# Mutating a minibinder against bovine oocyte-expressed protein homolog

The surface covered by the binder was a largely helical face of the oocyte-expressed protein homolog from Bos taurus, where methionine, leucine and valine side chains lay among polar and charged neighbours. The binder was a helical protein of 73 residues.

Target sequence: MVDNAGDYEARGDRLLGFPLPSPRVRIRPWWFPAQELRNPLVFFLEAWLADLIFGPDRALVPEMEWMSQALLMVDAVDAGNLVEVTVFARPAVQRQVKSVLLSQASVHREQRARAEKMEQLEEFLKAQAPGPQVPQHPVA

Starting binder: SRLRRKSFALAREVARALGFSGDEEAEFLSTLSPFVDAAEAAGDPEEQATPESVARLVFWALFFYRQAVRRRQ

Predicted starting complex, target first:
């Protein structure tokens, strides 16, 4: 039995180690309100994005659910080519979660596109490096 | 917009409280910027600028900033 420090039940609440503001007014219960299950928001991402956004084995999803007060499902679909993301929350929260996750997807897509362009450039330069100067433009 | 002004103001307060360097703060704010851009494009400005929505956006930005840092080591 602890003393008057009723903060002992909060010892496991230091998520991520950040002293971030917490919405004390809305401590989300672990079971979800039935009304917020009625109209989930559903969208899709390429499957390769799932580990980048949600972590391996969806390890980041519980923290995302906690900090946004939402319930998230992330399921592989289309023979594993896509993941279906399902968001149960109030409509404003649904929109924000989708918007944030799509913004992160866009960052990763752009990074991949730049990496592919760099690889194409490197392969082009390797094909040209050892020889006499042949025309550097495509020859019809 | 009120959402952008409030979100960046809170994010700078958070960066100061966490002791971010100028480069760390700049990267954190650059993570927040597209979230605010997308929210401004999509929704009701008054609903978006509530203290809860602003705090959530800043939390998302801090969360993904930390993931980006961890990925770099």
């Amino acid at each position: 039995m602890v003393d008057n420090a009723g903060d002992y039940e909060a010892r496991g609440d230091r998520l991520l180690g950040f002293p971030l503001p917490s919405p004390r007014v809305r401590i989300r219960p672990w079971w979800f309100p039935a009304q917020e299950l009625r109209n989930p928001l559903v969208f899709f991402l390429e499957a390769w994005l799932a580990d980048l956004i949600f972590g391996p084995d969806r390890a980041l999803v519980p923290e995302m659910e906690w900090m946004s007060q939402a319930l998230l499902m992330v399921d592989a679909v289309d023979a594993g080519n896509l993941v279906e993301v399902t968001v149960f929350a109030r409509p404003a929260v649904q929109r924000q979660v989708k918007s944030v996750l799509l913004s992160q997807a866009s960052v990763h897509r752009e990074q991949r596109a730049r990496a592919e362009k760099m690889e194409q450039l490197e392969e082009f330069l390797k094909a040209q490096a050892p020889g006499p100067q042949v025309p550097q433009h495509p020859v019809a | 917009s009120r959402l952008r002004r409030k979100s960046f103001a809170l994010a700078r307060e958070v960066a100061r409280a966490l002791g971010f360097s100028g480069d760390e703060e700049a990267e954190f704010l650059s993570t927040l910027s597209p979230f605010v851009d997308a929210a401004e494009a999509a929704g009701d400005p008054e609903e978006q600028a509530t203290p809860e929505s602003v705090a959530r956006l800043v939390f998302w930005a801090l969360f993904f900033y930390r993931q980006a840092v961890r990925r770099r080591q």

All structures and binding outcomes described here were predicted by computer rather than measured. Each trial mutated the incumbent, the best design up to that point, and was compared with it.

## Trial 1. E52D and F63W

The pair E52D and F63W scored below the starting design. On binder helix 4, E52 had formed a salt bridge with target R90, while F63 had rested against target L60, E63, M64 and M67. The variant could not be placed reliably on the target. Aspartate's shorter reach or tryptophan's bulk may have been responsible, and neither was kept.

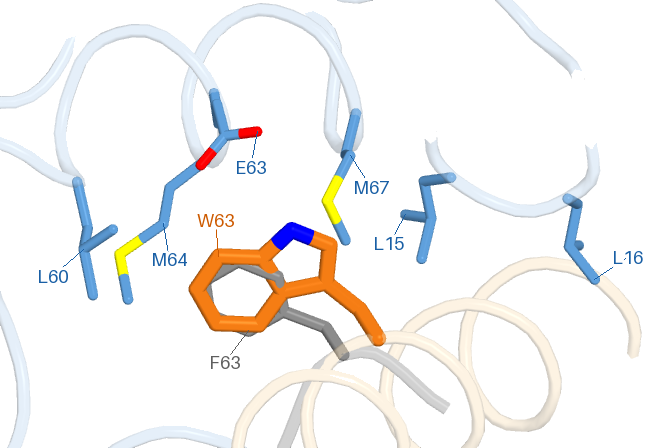
F63W is shown with the old side chain in gray, the new in orange and target residues, including L60, E63, M64 and M67, in blue. In every panel, a dashed line is a polar contact in that particular model; the discussion ignores those that don't recur across predictions.

## Trial 2. L62K and R71I

With L62K and R71I, both on helix 4, predicted binding was essentially unchanged, and the incumbent stayed. Binder position 62 made no lasting contact in either form. Isoleucine gave up the hydrogen bond from R71 to the backbone of target L52. Binder R56 and W60 also lost contacts, perhaps offset by a new backbone hydrogen bond from binder P34 to target S103.

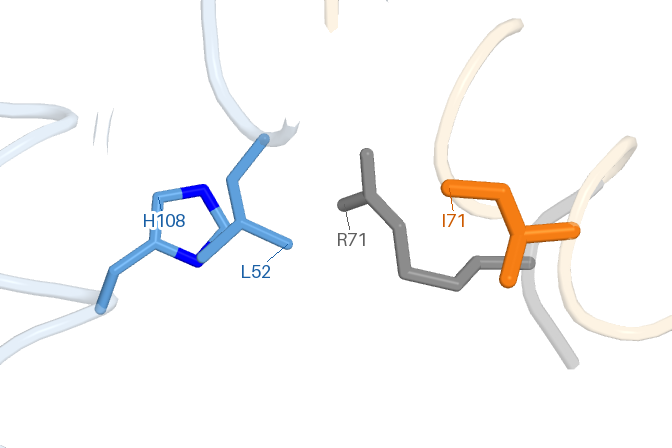
R71I is shown with target L52 and H108.

## Trial 3. F59I, F64S and R66I

Computed binding went down with F59I, F64S and R66I, which were discarded. Binder F59 had lain against target M67, and F64 against target M64, V100, L101 and Q104, whereas R66 had no stable partner. No dependable complex emerged. Replacing a ring in a hydrophobic patch with small, polar serine was a plausible cause, although it was not tested alone.

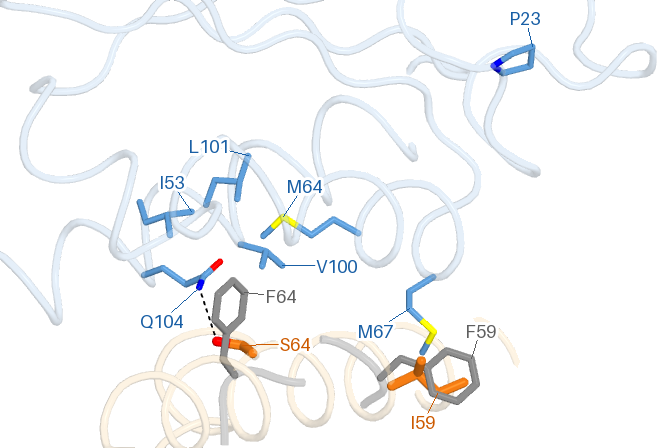
F64S and F59I are shown with target residues including M64, M67, V100, L101 and Q104.

## Trial 4. P34N, R66S and R71I

The combination of P34N, R66S and R71I was predicted to be harmful and was dropped. Binder P34, on helix 2, had only grazed target S103, and of the two arginines only R71 had held the target. The variant's position was too uncertain for its contacts to explain the loss.

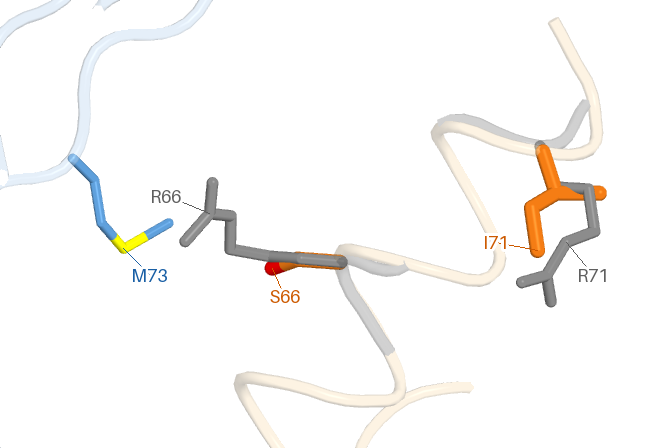
R71I and R66S are shown with target M73, the old binder overlaid on the new pose.

## Trial 5. R71Q

On its own, R71Q reduced predicted binding, so arginine remained. The binder had reached the backbone of target L52 through R71 and now had no trustworthy placement. Glutamine is shorter and uncharged, but isoleucine is too, and it had been tolerated alongside L62K. Loss of the hydrogen bond was therefore an incomplete explanation.

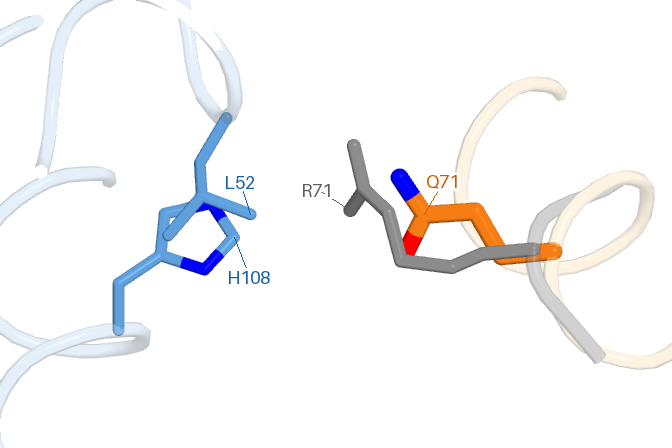
R71Q is shown with target L52 and H108.

## Trial 6. F35Y and F64Y

The variant carrying F35Y and F64Y scored below the incumbent and was set aside. Binder F35 on helix 2 and F64 on helix 4 had both touched target V100 and Q104. Each mutation added a hydroxyl, which is costly to bury without a partner, but with no reliable model of the complex that explanation remained tentative.

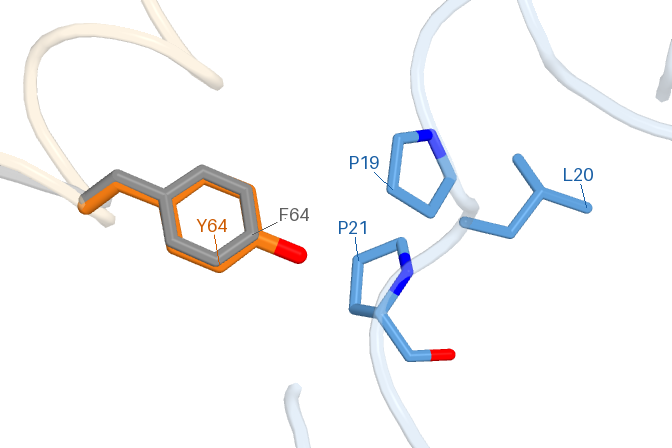
F64Y is shown with target P19, L20 and P21, the old binder overlaid on the new pose.

## Trial 7. A39I

With A39I, computed binding went up sharply, and the variant became the incumbent. On helix 2, alanine had brushed target S99, and isoleucine touched target Q96 and S99 only lightly. The gains appeared nearby: binder A38 met target S99, the backbone of binder P34 hydrogen-bonded to target S103, and binder Q48 bonded to the backbone of target A92. The larger hydrophobic side chain may thus have acted indirectly, by seating helices 2 and 3 better.

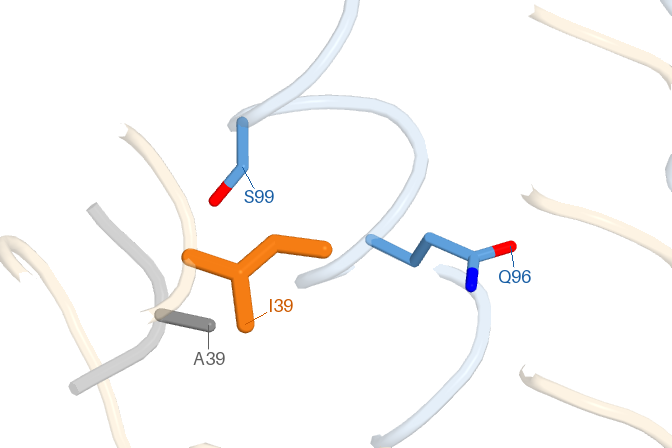
A39I is shown with target Q96 and S99.

## Trial 8. D44L and R56T

Together, D44L and R56T greatly improved predicted binding, and both were carried forward. On helix 3, L44 leaned on target R95, where aspartate had found no steady partner. On helix 4, R56 had hydrogen-bonded to target Q96 but had also brought its positive charge close to target R90. Threonine gave up that bond and a contact with target V93 while still touching target S68 and Q96. Added packing, relief of repulsion or both could have accounted for the gain.

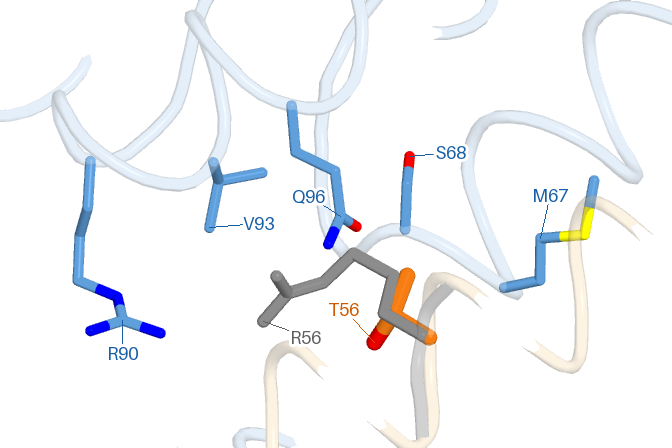
R56T is shown with target M67, S68, R90, V93 and Q96.

## Trial 9. P34N, S53G and F59R

The triple mutant P34N, S53G and F59R scored above the incumbent and replaced it. Binder positions 34 and 53 kept their hydrogen bonds to target S103 and Q96, respectively, since both used the binder's backbone. R59 settled against target M67, which F59 by then only skimmed. Arginine's long aliphatic stem can suit a methionine, although the gain could not be assigned to one mutation.

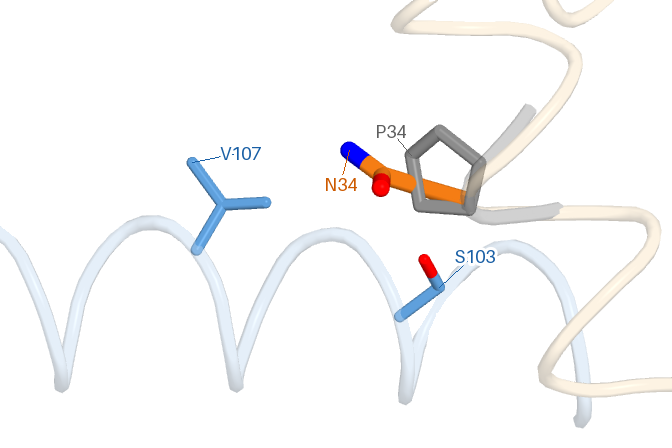
P34N is shown with target S103 and V107.

## Trial 10. L44D

The reversion L44D was predicted to be harmless but brought no gain, so leucine stayed. Aspartate now formed a salt bridge with target R95 in place of leucine's packing. An arginine offers both a hydrocarbon stem and a charged tip, so either partner could suit it. The result hinted that R56T had mattered more in trial 8, though the background had since changed.

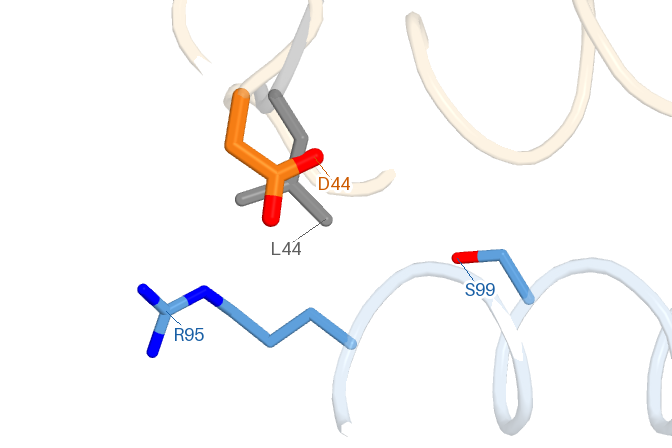
L44D is shown with target R95 and S99.

## Trial 11. L44G, Q48D and T56R

Computed binding held roughly level with L44G, Q48D and T56R, and none was adopted. Glycine lost the contact with target R95, while D48 kept a hydrogen bond to target Q96 but lost the one to target A92. Binder R56 again approached target R90 and bonded to target Q96, and binder R59 gained a bond to the backbone of target M67. Gains may have balanced losses, and the like charges were evidently tolerable in this setting.

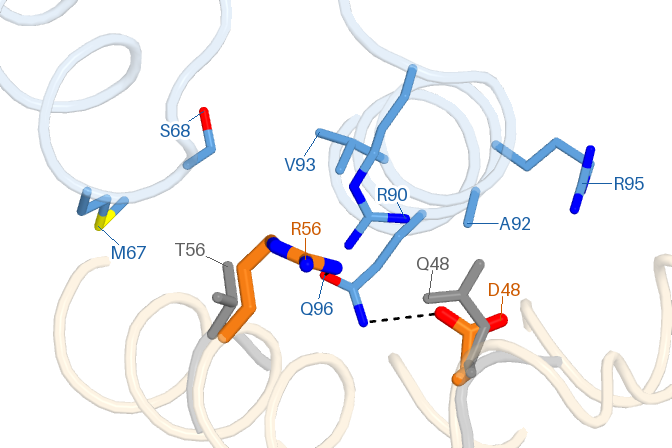
T56R and Q48D are shown with target residues including R90, A92 and Q96.

## Trial 12. N34Y, E47Y and R71M

Introducing N34Y, E47Y and R71M sent computed binding far down, and the set was rejected. Y34 touched target V107 instead of bonding to target S103. On helix 3, Y47 lay against target A92 and V93 but lacked glutamate's salt bridge to target R95, and M71 lost the bond to target L52. New contacts with target L16 and F18 suggested an altered arrangement. The lost polar interactions probably contributed, in unknown shares.

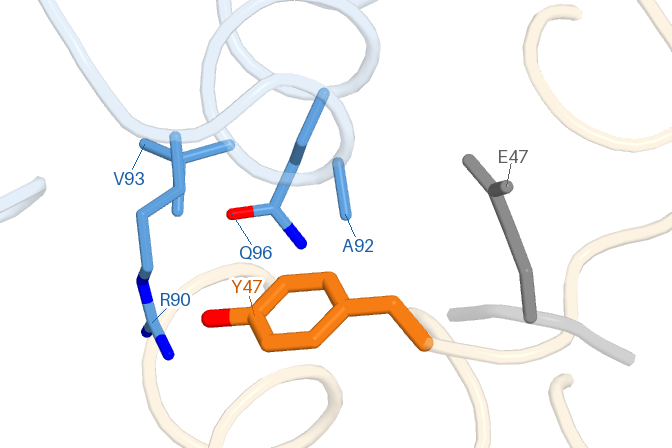
E47Y is shown with target R90, A92, V93 and Q96, the old binder overlaid on the new pose.

## Trial 13. T50S, T56N and R70A

The variant with T50S, T56N and R70A scored about level with the incumbent, which was retained. Binder position 50, in a loop, and position 70, on helix 4, had no persistent target contacts before or after. N56 traded threonine's packing against target S68 for glancing contacts with target M67, S68 and Q96, suggesting that a close fit there was dispensable.

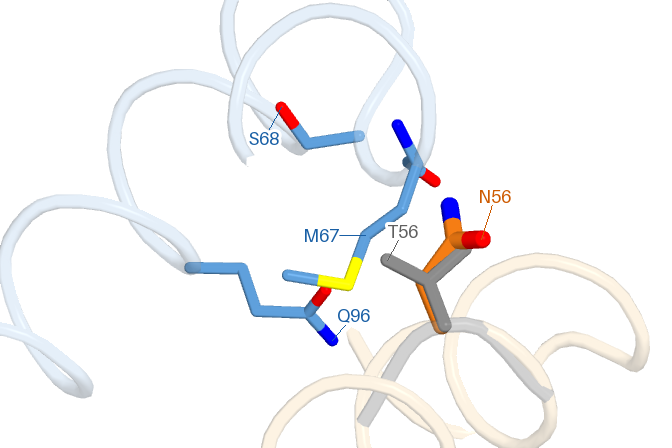
T56N is shown with target M67, S68 and Q96.

## Trial 14. G53H and F64Y

G53H with F64Y left predicted binding about the same, and neither was taken up. H53 preserved the backbone bond to target Q96, as serine and glycine had. Y64 lost contact with target M64 but kept the ring's other neighbours and hydrogen-bonded to the backbone of target I53. That partner may have paid for burying the hydroxyl. Trial 6 differed in both background and companion mutation, so its loss could not be pinned on F35Y.

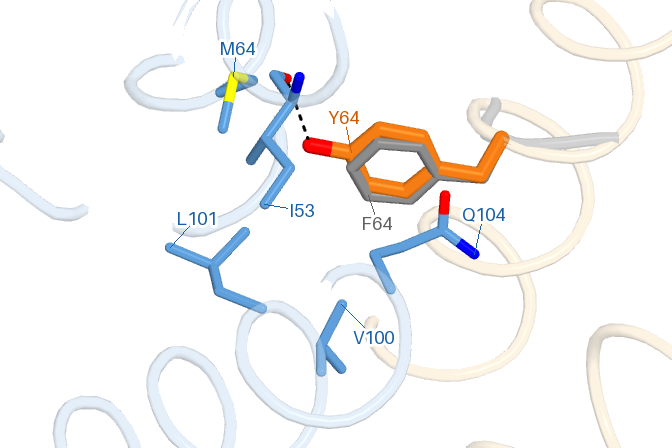
F64Y is shown with target I53, M64, V100, L101 and Q104.

## Trial 15. N34R

N34R alone was predicted to be harmless, without displacing the incumbent. Arginine lay against target V107, and the backbone bond to target S103 disappeared. Elsewhere, binder R66 formed a salt bridge with target E63, and binder R71 bonded to the backbone of target D51, possibly compensating.

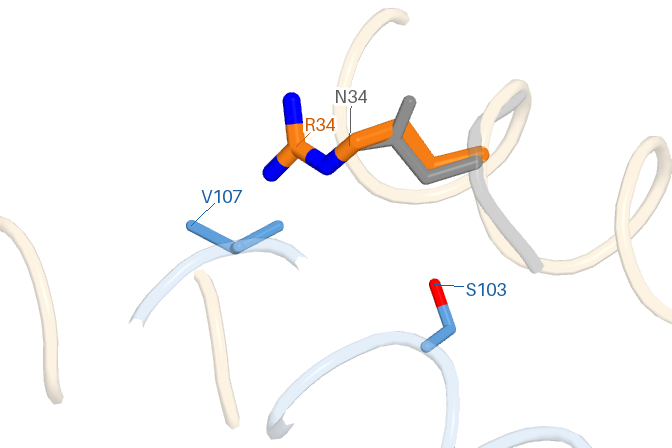
N34R is shown with target S103 and V107.

## Trial 16. L44D, Q48N and T56D

Computed binding hardly moved with L44D, Q48N and T56D, so the incumbent stood. This time D44 found no stable partner, N48 kept only the hydrogen bond to target Q96, and D56 just grazed target M67 and Q96. Binder R59 lost its packing against target M67, while contacts appeared at the target's N terminus. The contacts did not clearly explain why these losses cost so little.

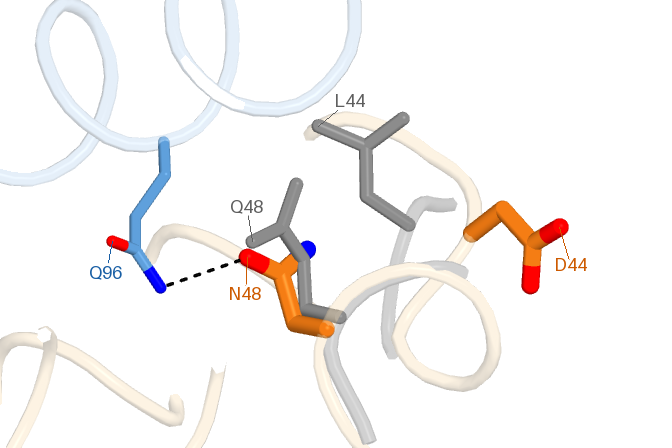
Q48N and L44D are shown with target Q96, the old binder overlaid on the new pose.

## Trial 17. F35H

Predicted binding was effectively unchanged by F35H, and phenylalanine was kept. F35 had covered target V100, S103 and Q104, whereas histidine stayed against target V100 and hydrogen-bonded to target Q104. A polar ring appeared to suit this boundary between hydrophobic and polar surface equally well.

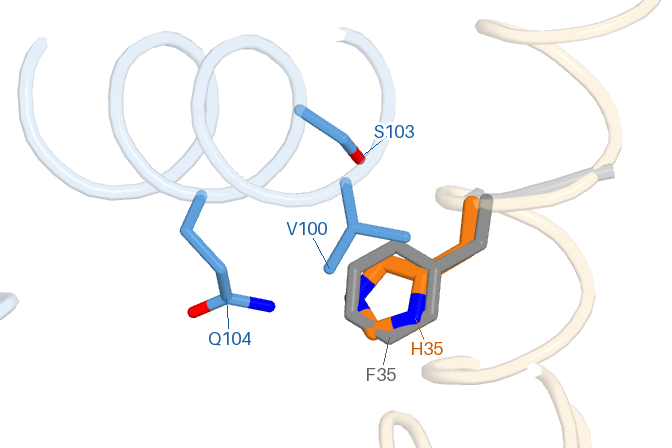
F35H is shown with target V100, S103 and Q104.

## The best design

The design from trial 9 was the best overall. It carried P34N, A39I, D44L, S53G, R56T and F59R, scored far above the start and had a confidently predicted interface.

Final binder: SRLRRKSFALAREVARALGFSGDEEAEFLSTLSNFVDAIEAAGLPEEQATPEGVATLVRWALFFYRQAVRRRQ

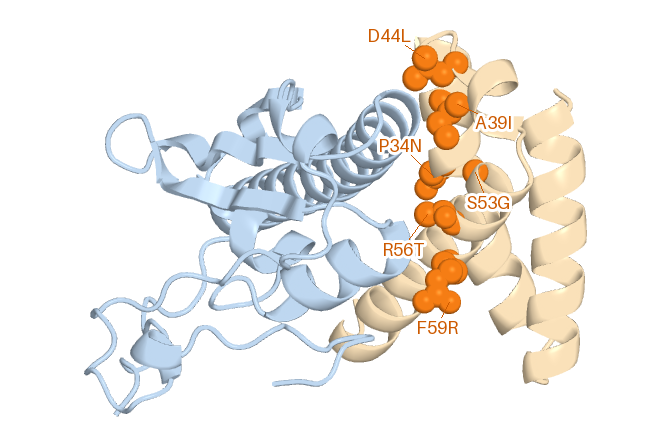
The final complex is shown with the target in pale blue, the binder in pale orange and the side chains that differ from the start as orange spheres.

## What the target wants from a binder

The predictions favored an aromatic core of binder F35, W60, F63 and F64 over the patch containing target L60, M64, M67, V97, V100 and L101. Histidine at 35 and tyrosine at 64 were tolerated where they found hydrogen-bond partners. Binder W60 was never mutated, so its importance was inferred from contacts alone.

Around that core, the clearest single preference was isoleucine over alanine at binder position 39. The best design also placed L44 and E47 against target R95, Q48 against target A92 and Q96, a small neutral T56 against target S68, R59 against target M67 and R71 at the backbone of target L52. Binder positions 34, 44, 48, 53 and 56 each accepted several side chains.

The predictions argued against glutamine at binder position 71, at least in the starting design. Less certainly, because the mutations came in groups, they disfavored enlarging the ring at 63, replacing the ring at 64 with a small polar residue, and exchanging the polar residues at 34, 47 and 71 together for bulky, more hydrophobic ones.